# A minibinder for the regulatory protein TetR

The target is the regulatory protein TetR.

Target sequence: MGVSAAETAKKHEEILDKSIRLFRQDGLNVSVGEVMKAAGLTHGPFYNHFSSKEALIVEALTRAMDRGSSELEEYPKTERGRRDYLDTYLSSAHASDLKGGCTIAALAVEVAREPAIAKPFTEKLKETIATFSEHFPWARGKRQARGLAIHAFSSMVGAVILARAVDDPVFAREILDETRKRIG

Starting binder: DELKRLKKIIKRLQEILYALRERLRKLRRLIAENKGSPDGKKYEAEYAFVLFIYKKLERVFARYLIAKSKVKKKKKKGKKGKKDKKDKKDKDK

Modelled complex:
Amino acid sequence: MGVSAAETAKKHEEILDKSIRLFRQDGLNVSVGEVMKAAGLTHGPFYNHFSSKEALIVEALTRAMDRGSSELEEYPKTERGRRDYLDTYLSSAHASDLKGGCTIAALAVEVAREPAIAKPFTEKLKETIATFSEHFPWARGKRQARGLAIHAFSSMVGAVILARAVDDPVFAREILDETRKRIG
Amino acid sequence: DELKRLKKIIKRLQEILYALRERLRKLRRLIAENKGSPDGKKYEAEYAFVLFIYKKLERVFARYLIAKSKVKKKKKKGKKGKKDKKDKKDKDK
Repeated sequence: MGVSAAETAKKHEEILDKSIRLFRQDGLNVSVGEVMKAAGLTHGPFYNHFSSKEALIVEALTRAMDRGSSELEEYPKTERGRRDYLDTYLSSAHASDLKGGCTIAALAVEVAREPAIAKPFTEKLKETIATFSEHFPWARGKRQARGLAIHAFSSMVGAVILARAVDDPVFAREILDETRKRIG
Repeated sequence: DELKRLKKIIKRLQEILYALRERLRKLRRLIAENKGSPDGKKYEAEYAFVLFIYKKLERVFARYLIAKSKVKKKKKKGKKGKKDKKDKKDKDK
């Protein structure tokens, strides 16, 4: 009896889940061998699932960005929903959670060094910004709402990046709290 | 010791906060799937409570990160002070 299509699909999803967690924690230079080991597999089956490491990265990244947008859309389309989303995002608990936290905050700098990844990243980021702008109430006009949403999104992602990088938890808290306050 | 105890508490808080975030995600989906029903109202009440607990607990977590940092700095300064005193004693000999 050979491996079923269902078993192959399950292994594929597991490789994606393990890889994105490793990429978020350790960056895009994590080897195929390390990813496969984390998934409980040898290196050999990798090419049954992905044509290249680059293909793995693109699929894992875009899937994680889609999940982030879907989670955002689960919040109510109200000022209260926006506040709850921002409060949760700009928390010390989220900032400290590299493996399970925001994929964009973890990987945007890495993507800037990888031209082949940058194109699918750009397409997904445009979708994420559109979702963030259109889902929550920001302003009456679409252009002003989009500008406010871009500013807020850039600020919250930047705050998490900085909070993760500094070796000073008082300062990290200040960065998160001041950013949350100024967004409104 | 104090540093080891703080690290243990921080790890435990990380696990709890992760579980609360996952519960909040599930509740948001359940609320959306049950909009306008009695089950939806039940999930909304639970969501508000879990979110309240999450916000309080993440502030506690932040205080423990700060406490750990302060203990680490005192330990590092104490070791430097002992080393400086030892080097001074050896020099005077």

Every structure and outcome here is a computer prediction, with no measurement of binding behind it.

## Along the binder's two helices

The first design combines L17P, R21P and S69A. In helix 1, Leu17 rests against target Ala93 and Arg21 forms a salt bridge with target Asp97; in helix 2, Ser69 meets target Pro169. The design is predicted to bind far worse than the start, with no dependable placement on TetR. The prolines probably disrupt helix 1, though S69A could also contribute.

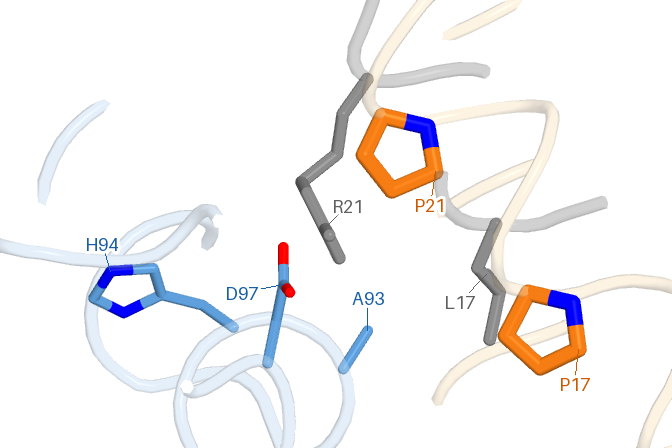
R21P and L17P near target Ala93, His94 and Asp97, with old side chains gray, new ones orange and target residues blue. Here and below, any dashes link polar atoms that lie close in one sampled model; some don't hold up in repeat predictions, and the text doesn't count them.

R25Y and E58Y replace an arginine lying against target Glu71 and a glutamate that touches target Ser91, hydrogen-bonds to the Ser92 backbone and pairs with Arg173. Together they are expected to reduce affinity sharply, and the binding position becomes uncertain. Tyrosine is bulky and uncharged, so it may suit neither of these charged surroundings.

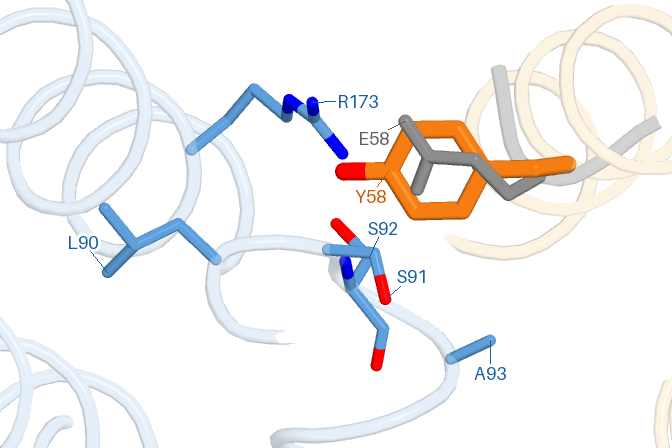
E58Y, overlaid on the earlier design's pose, with target Ser91, Ser92, Ala93 and Arg173.

L51E and Y54N alter helix 2, where Leu51 lies against target Asp84, and Tyr54 contacts target Thr88 and hydrogen-bonds to Ser91. Predicted affinity is lower, and no reliable pose emerges. Glutamate may be repelled by the target's Asp84, while asparagine lacks the reach and surface of a ring.

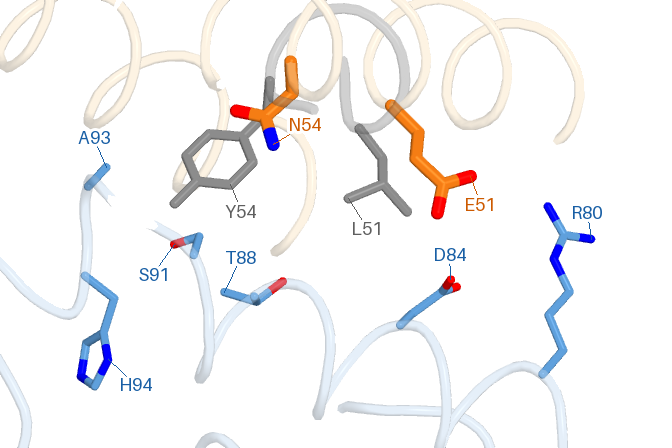
Y54N and L51E with target Asp84, Thr88 and Ser91.

## Helix 2, from position 76 to position 51

K76R changes a lysine that has no lasting contact with TetR. It is predicted to be tolerated without benefit, so the start remains the best design so far. Arg76 forms a salt bridge with target Asp167, but an exposed ion pair may gain little over contact with water.

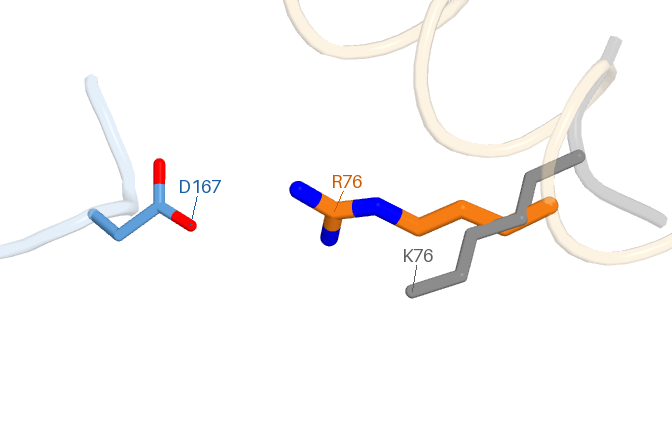
K76R and target Asp167.

L51F puts an aromatic ring in place of the leucine against target Asp84. This mutation is expected to enhance affinity greatly and is carried forward. Phe51 still lies on that aspartate, and binder Glu58 gains a hydrogen bond to the target's Ala93 backbone. However, binder Leu17 leaves target Ala93, and Tyr54 loses its contact with target Thr88 and its bond to Ser91. The ring may cover the target helix better, though the contacts do not explain so large a gain.

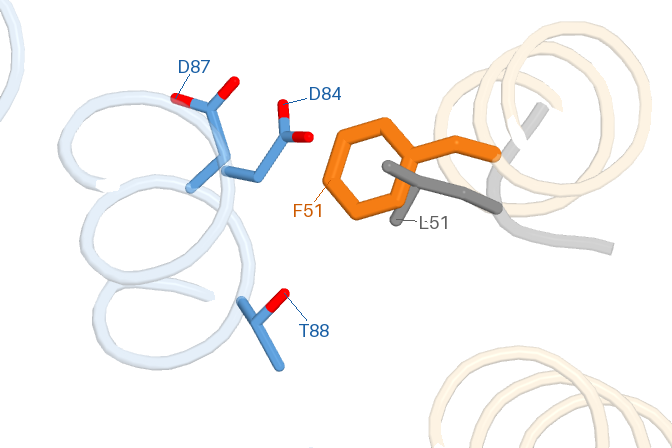
L51F beside target Asp84, Asp87 and Thr88.

## The binder's arginines and their neighbours

Next come R59T and L65A. Arg59 presses against the like-charged target Arg173 while pairing with Asp177, and Leu65 only grazes target Ser92, Ser96 and Pro169. The pair is predicted to be highly damaging. Thr59 scarcely reaches target Arg173, and Ala65 just brushes Pro169, although binder Leu17 and Tyr54 recover contacts. Threonine may give up the arginine's interactions without supplying a substitute, or Leu65 may matter more than its light contacts suggest.

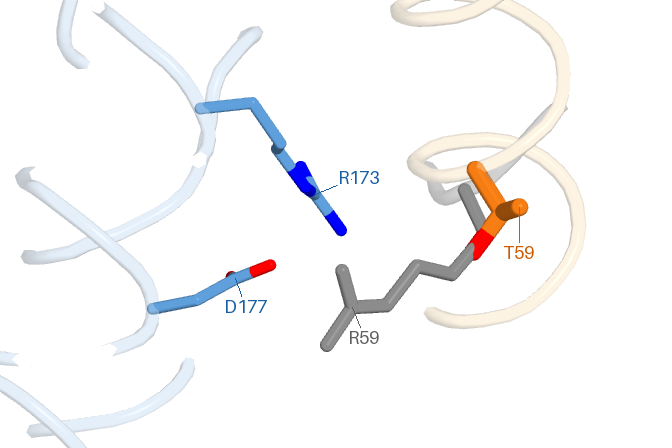
R59T with target Arg173 and Asp177.

Y18Q and R21Q, both in helix 1, replace a tyrosine with no stable target contact and the arginine paired with target Asp97. This design is predicted to bind better and becomes the best design so far. Gln18 makes no steady contact either, Gln21 lightly touches target Tyr75 and Thr88, and binder Arg25 loses a salt bridge to target Glu71. The contacts offer no clear explanation, and neither mutation can be credited alone.

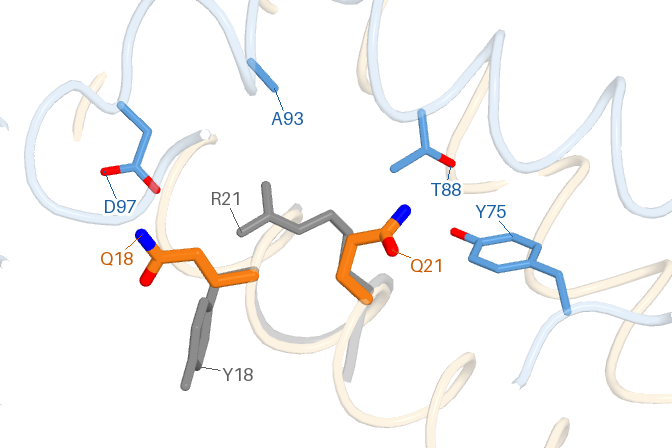
R21Q and Y18Q with target Tyr75, Thr88, Ala93 and Asp97.

R25L and Y47Q remove an arginine that now only skims target Glu71 and Glu74, and a helix 2 tyrosine hydrogen-bonded to target Asp84. Predicted affinity is much lower, with no trustworthy pose. Leucine may be a poor neighbour for the glutamates, and glutamine may fall short of the aspartate.

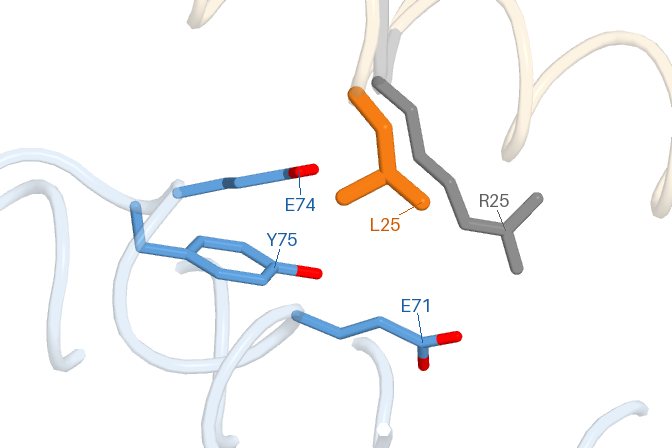
R25L near target Glu71, Glu74 and Tyr75.

Another design joins R29K, R59M and L65A. Arg29 forms a salt bridge with target Glu74, Arg59 sits near target Arg173, and Leu65 remains at the fringe of target Ser92, Ser96 and Pro169. The combination is expected to reduce affinity substantially. Lys29 preserves the bridge and binder Arg25 adds one to the same glutamate, whereas Met59 and Ala65 hardly meet the target. Suspicion again falls on a neutral residue at 59 or the shortened side chain at 65, which these designs do not separate.

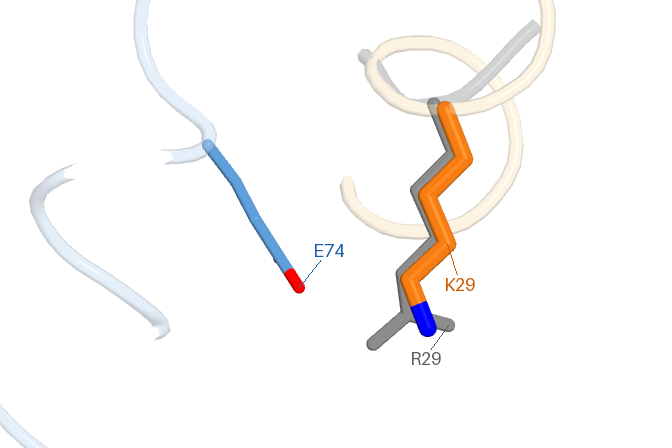
R29K and target Glu74.

Q21E, R25L and L65M all change light contacts: Gln21 with target Tyr75 and Thr88, Arg25 with target Glu71 and Glu74, and Leu65 with target Ser92, Ser96 and Pro169. The result is predicted to bind far worse, and its placement is unresolved. Adding an acid and removing a base may make helix 1 less compatible with this acidic part of TetR; the methionine's role is unclear.

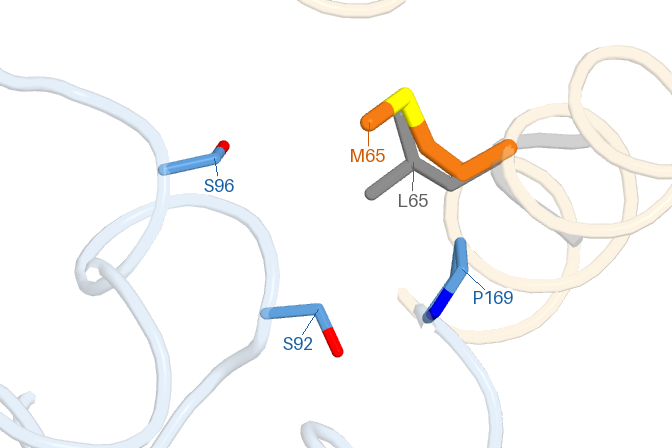
L65M with target Ser92, Ser96 and Pro169.

## Around target Ser91 and Arg173

E58D, R59D and K76R are made together in helix 2. Glu58 touches target Ser91, bonds to the backbone of Ser92 and Ala93, and pairs with Arg173. Binder Arg59 lies near that same arginine, while Lys76 has no steady partner. The set is predicted to be advantageous, and all three mutations are kept.

Asp58 retains the glutamate's interactions and also nestles against target Ser92, while Asp59 turns a like-charge encounter into a salt bridge with target Arg173. Binder Leu17 returns to target Ala93, and Tyr54 to target Ser91. Arg76 only brushes target Asp167 and made no predicted difference alone, so the aspartates are the likelier cause, probably through a better match of charge and fit.

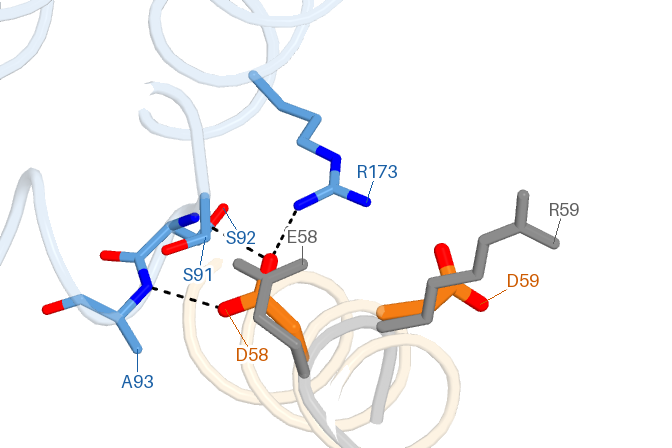
E58D and R59D with target Ser91, Ser92, Ala93 and Arg173.

F49R and F52A replace phenylalanines without steady target contacts, and the accompanying Y54F removes the hydroxyl from the ring that touches and hydrogen-bonds to target Ser91. Predicted affinity is about unchanged, and the mutations are not kept. Arg49 and Ala52 find no lasting partners, while Phe54 stays against the serine without the bond. Considering the earlier design with asparagine here, the ring may matter more than the hydroxyl.

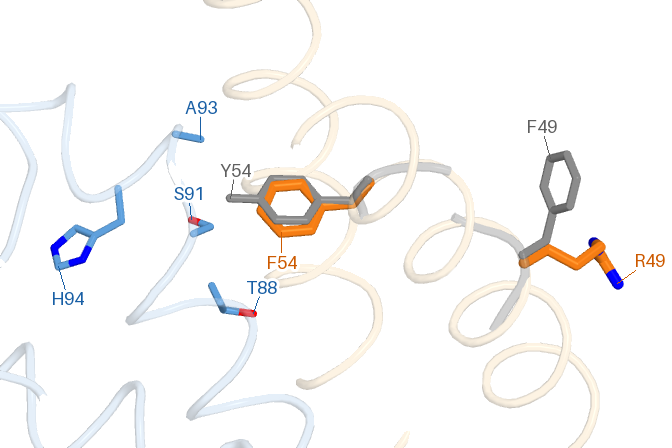
Y54F and F49R with target Thr88, Ser91, Ala93 and His94.

I66F enlarges the residue resting on target Pro169 and Val170. It is predicted to be tolerated, with no gain to carry forward. Phe66 keeps those contacts and reaches target Arg173, while binder Arg29 no longer packs against target Glu74. This nonpolar patch seems to accept either hydrophobic shape.

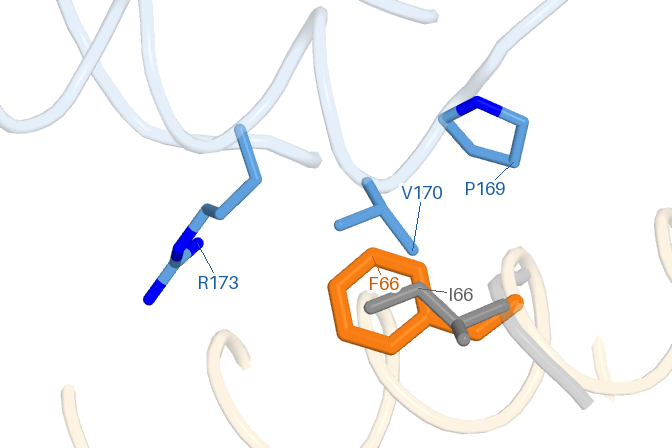
I66F with target Pro169, Val170 and Arg173.

Y47W and D58Y change the tyrosine bonded to target Asp84 and the aspartate that engages target Ser91, Ser92, Ala93 and Arg173. The pair is predicted to be severely damaging, leaving no credible pose. As in the earlier design with Tyr58, a large neutral ring probably cannot replace an acid's backbone bonds and salt bridge. Losing the hydroxyl at 47 may add to the cost.

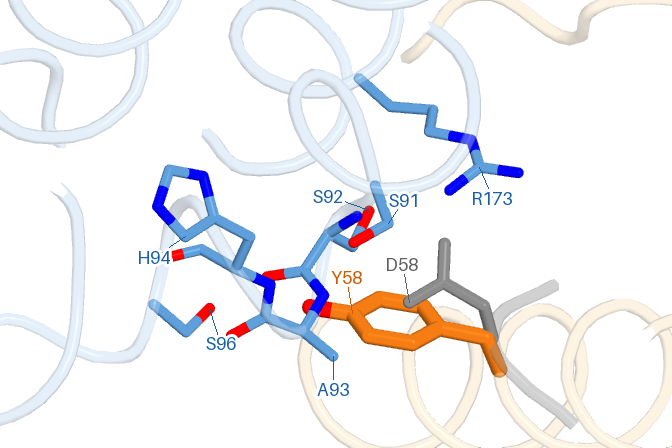
D58Y, overlaid on the earlier design's pose, with target Ser91, Ser92, Ala93 and Arg173.

## Target Glu71, Asp167 and Ser96

R25S and K72R change an arginine that is again paired with target Glu71 and a helix 2 lysine with no stable partner. The design is predicted to bind about as well as the best design so far, which stays in place. Ser25 hydrogen-bonds to target Glu74, Arg72 pairs with target Asp167, and binder Gln21 and Arg28 gain packing on target Thr88 and Glu74, respectively. Position 25 may need polarity more than charge, although these other contacts could mask a loss.

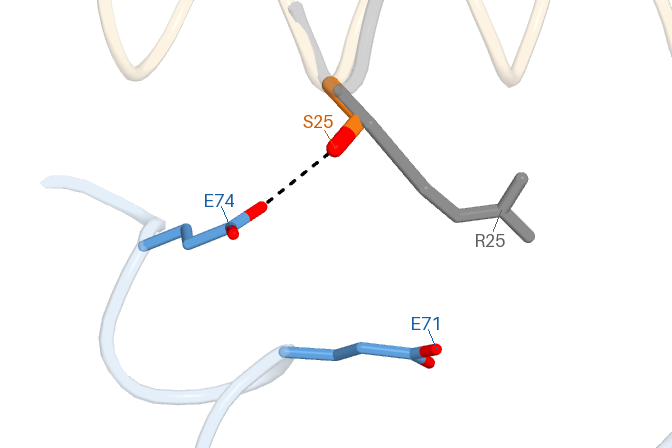
R25S with target Glu71 and Glu74.

F61Y adds a hydroxyl to the ring lying across target Ser92, Ala93 and Ser96. It is expected to leave affinity much the same and is not adopted. Tyr61 keeps the packing on the first two residues and hydrogen-bonds to Ser96 instead of packing on it, apparently an even trade.

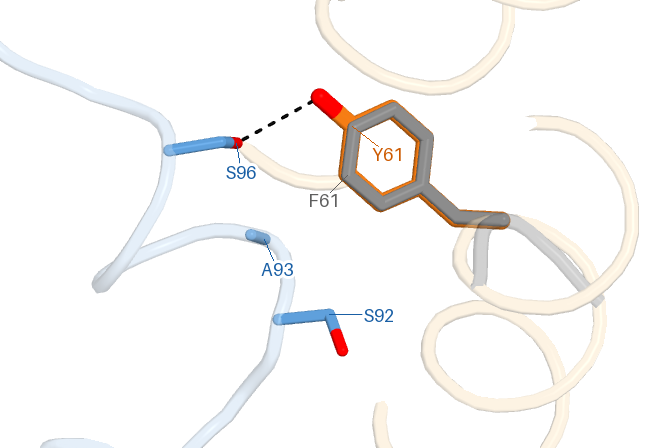
F61Y with target Ser92, Ala93 and Ser96.

## The interface as a whole

The best design overall carries Y18Q, R21Q, L51F, E58D, R59D and K76R. It is predicted to bind far better than the start, with a confidently modelled interface.

Final binder: DELKRLKKIIKRLQEILQALQERLRKLRRLIAENKGSPDGKKYEAEYAFVFFIYKKLDDVFARYLIAKSKVKKKKRKGKKGKKDKKDKKDKDK

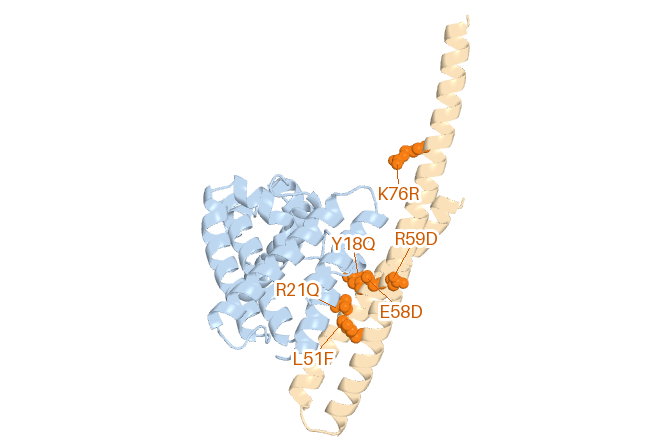
The final complex, with the target pale blue, the binder pale orange and side chains that differ from the start shown as orange spheres.

The predictions favor an interface centred on binder helix 2. Phenylalanine at 51, against target Asp84 and Asp87, is the only mutation with a predicted gain on its own; binder Tyr47 and Lys55 supply polar partners for those acids. Aspartates at 58 and 59 complement target Arg173, with Asp58 also holding the backbone of target Ser92 and Ala93. Either phenylalanine or tyrosine appears to serve at 54 and 61, and isoleucine or phenylalanine at 66, over target Pro169 and Val170.

On helix 1, the predictions favor glutamines at 18 and 21, tested as a pair, and basic or polar residues at 25, 28 and 29, facing target Glu71, Glu74 and Tyr75. An added salt bridge to target Asp167 brings no predicted benefit.

The features to avoid come from combined mutations, so each is less certain: prolines in helix 1, an acid at 21 or 51, leucine or tyrosine at 25, asparagine at 54, tyrosine at 58, threonine or methionine at 59, and replacement of Tyr47 or Leu65.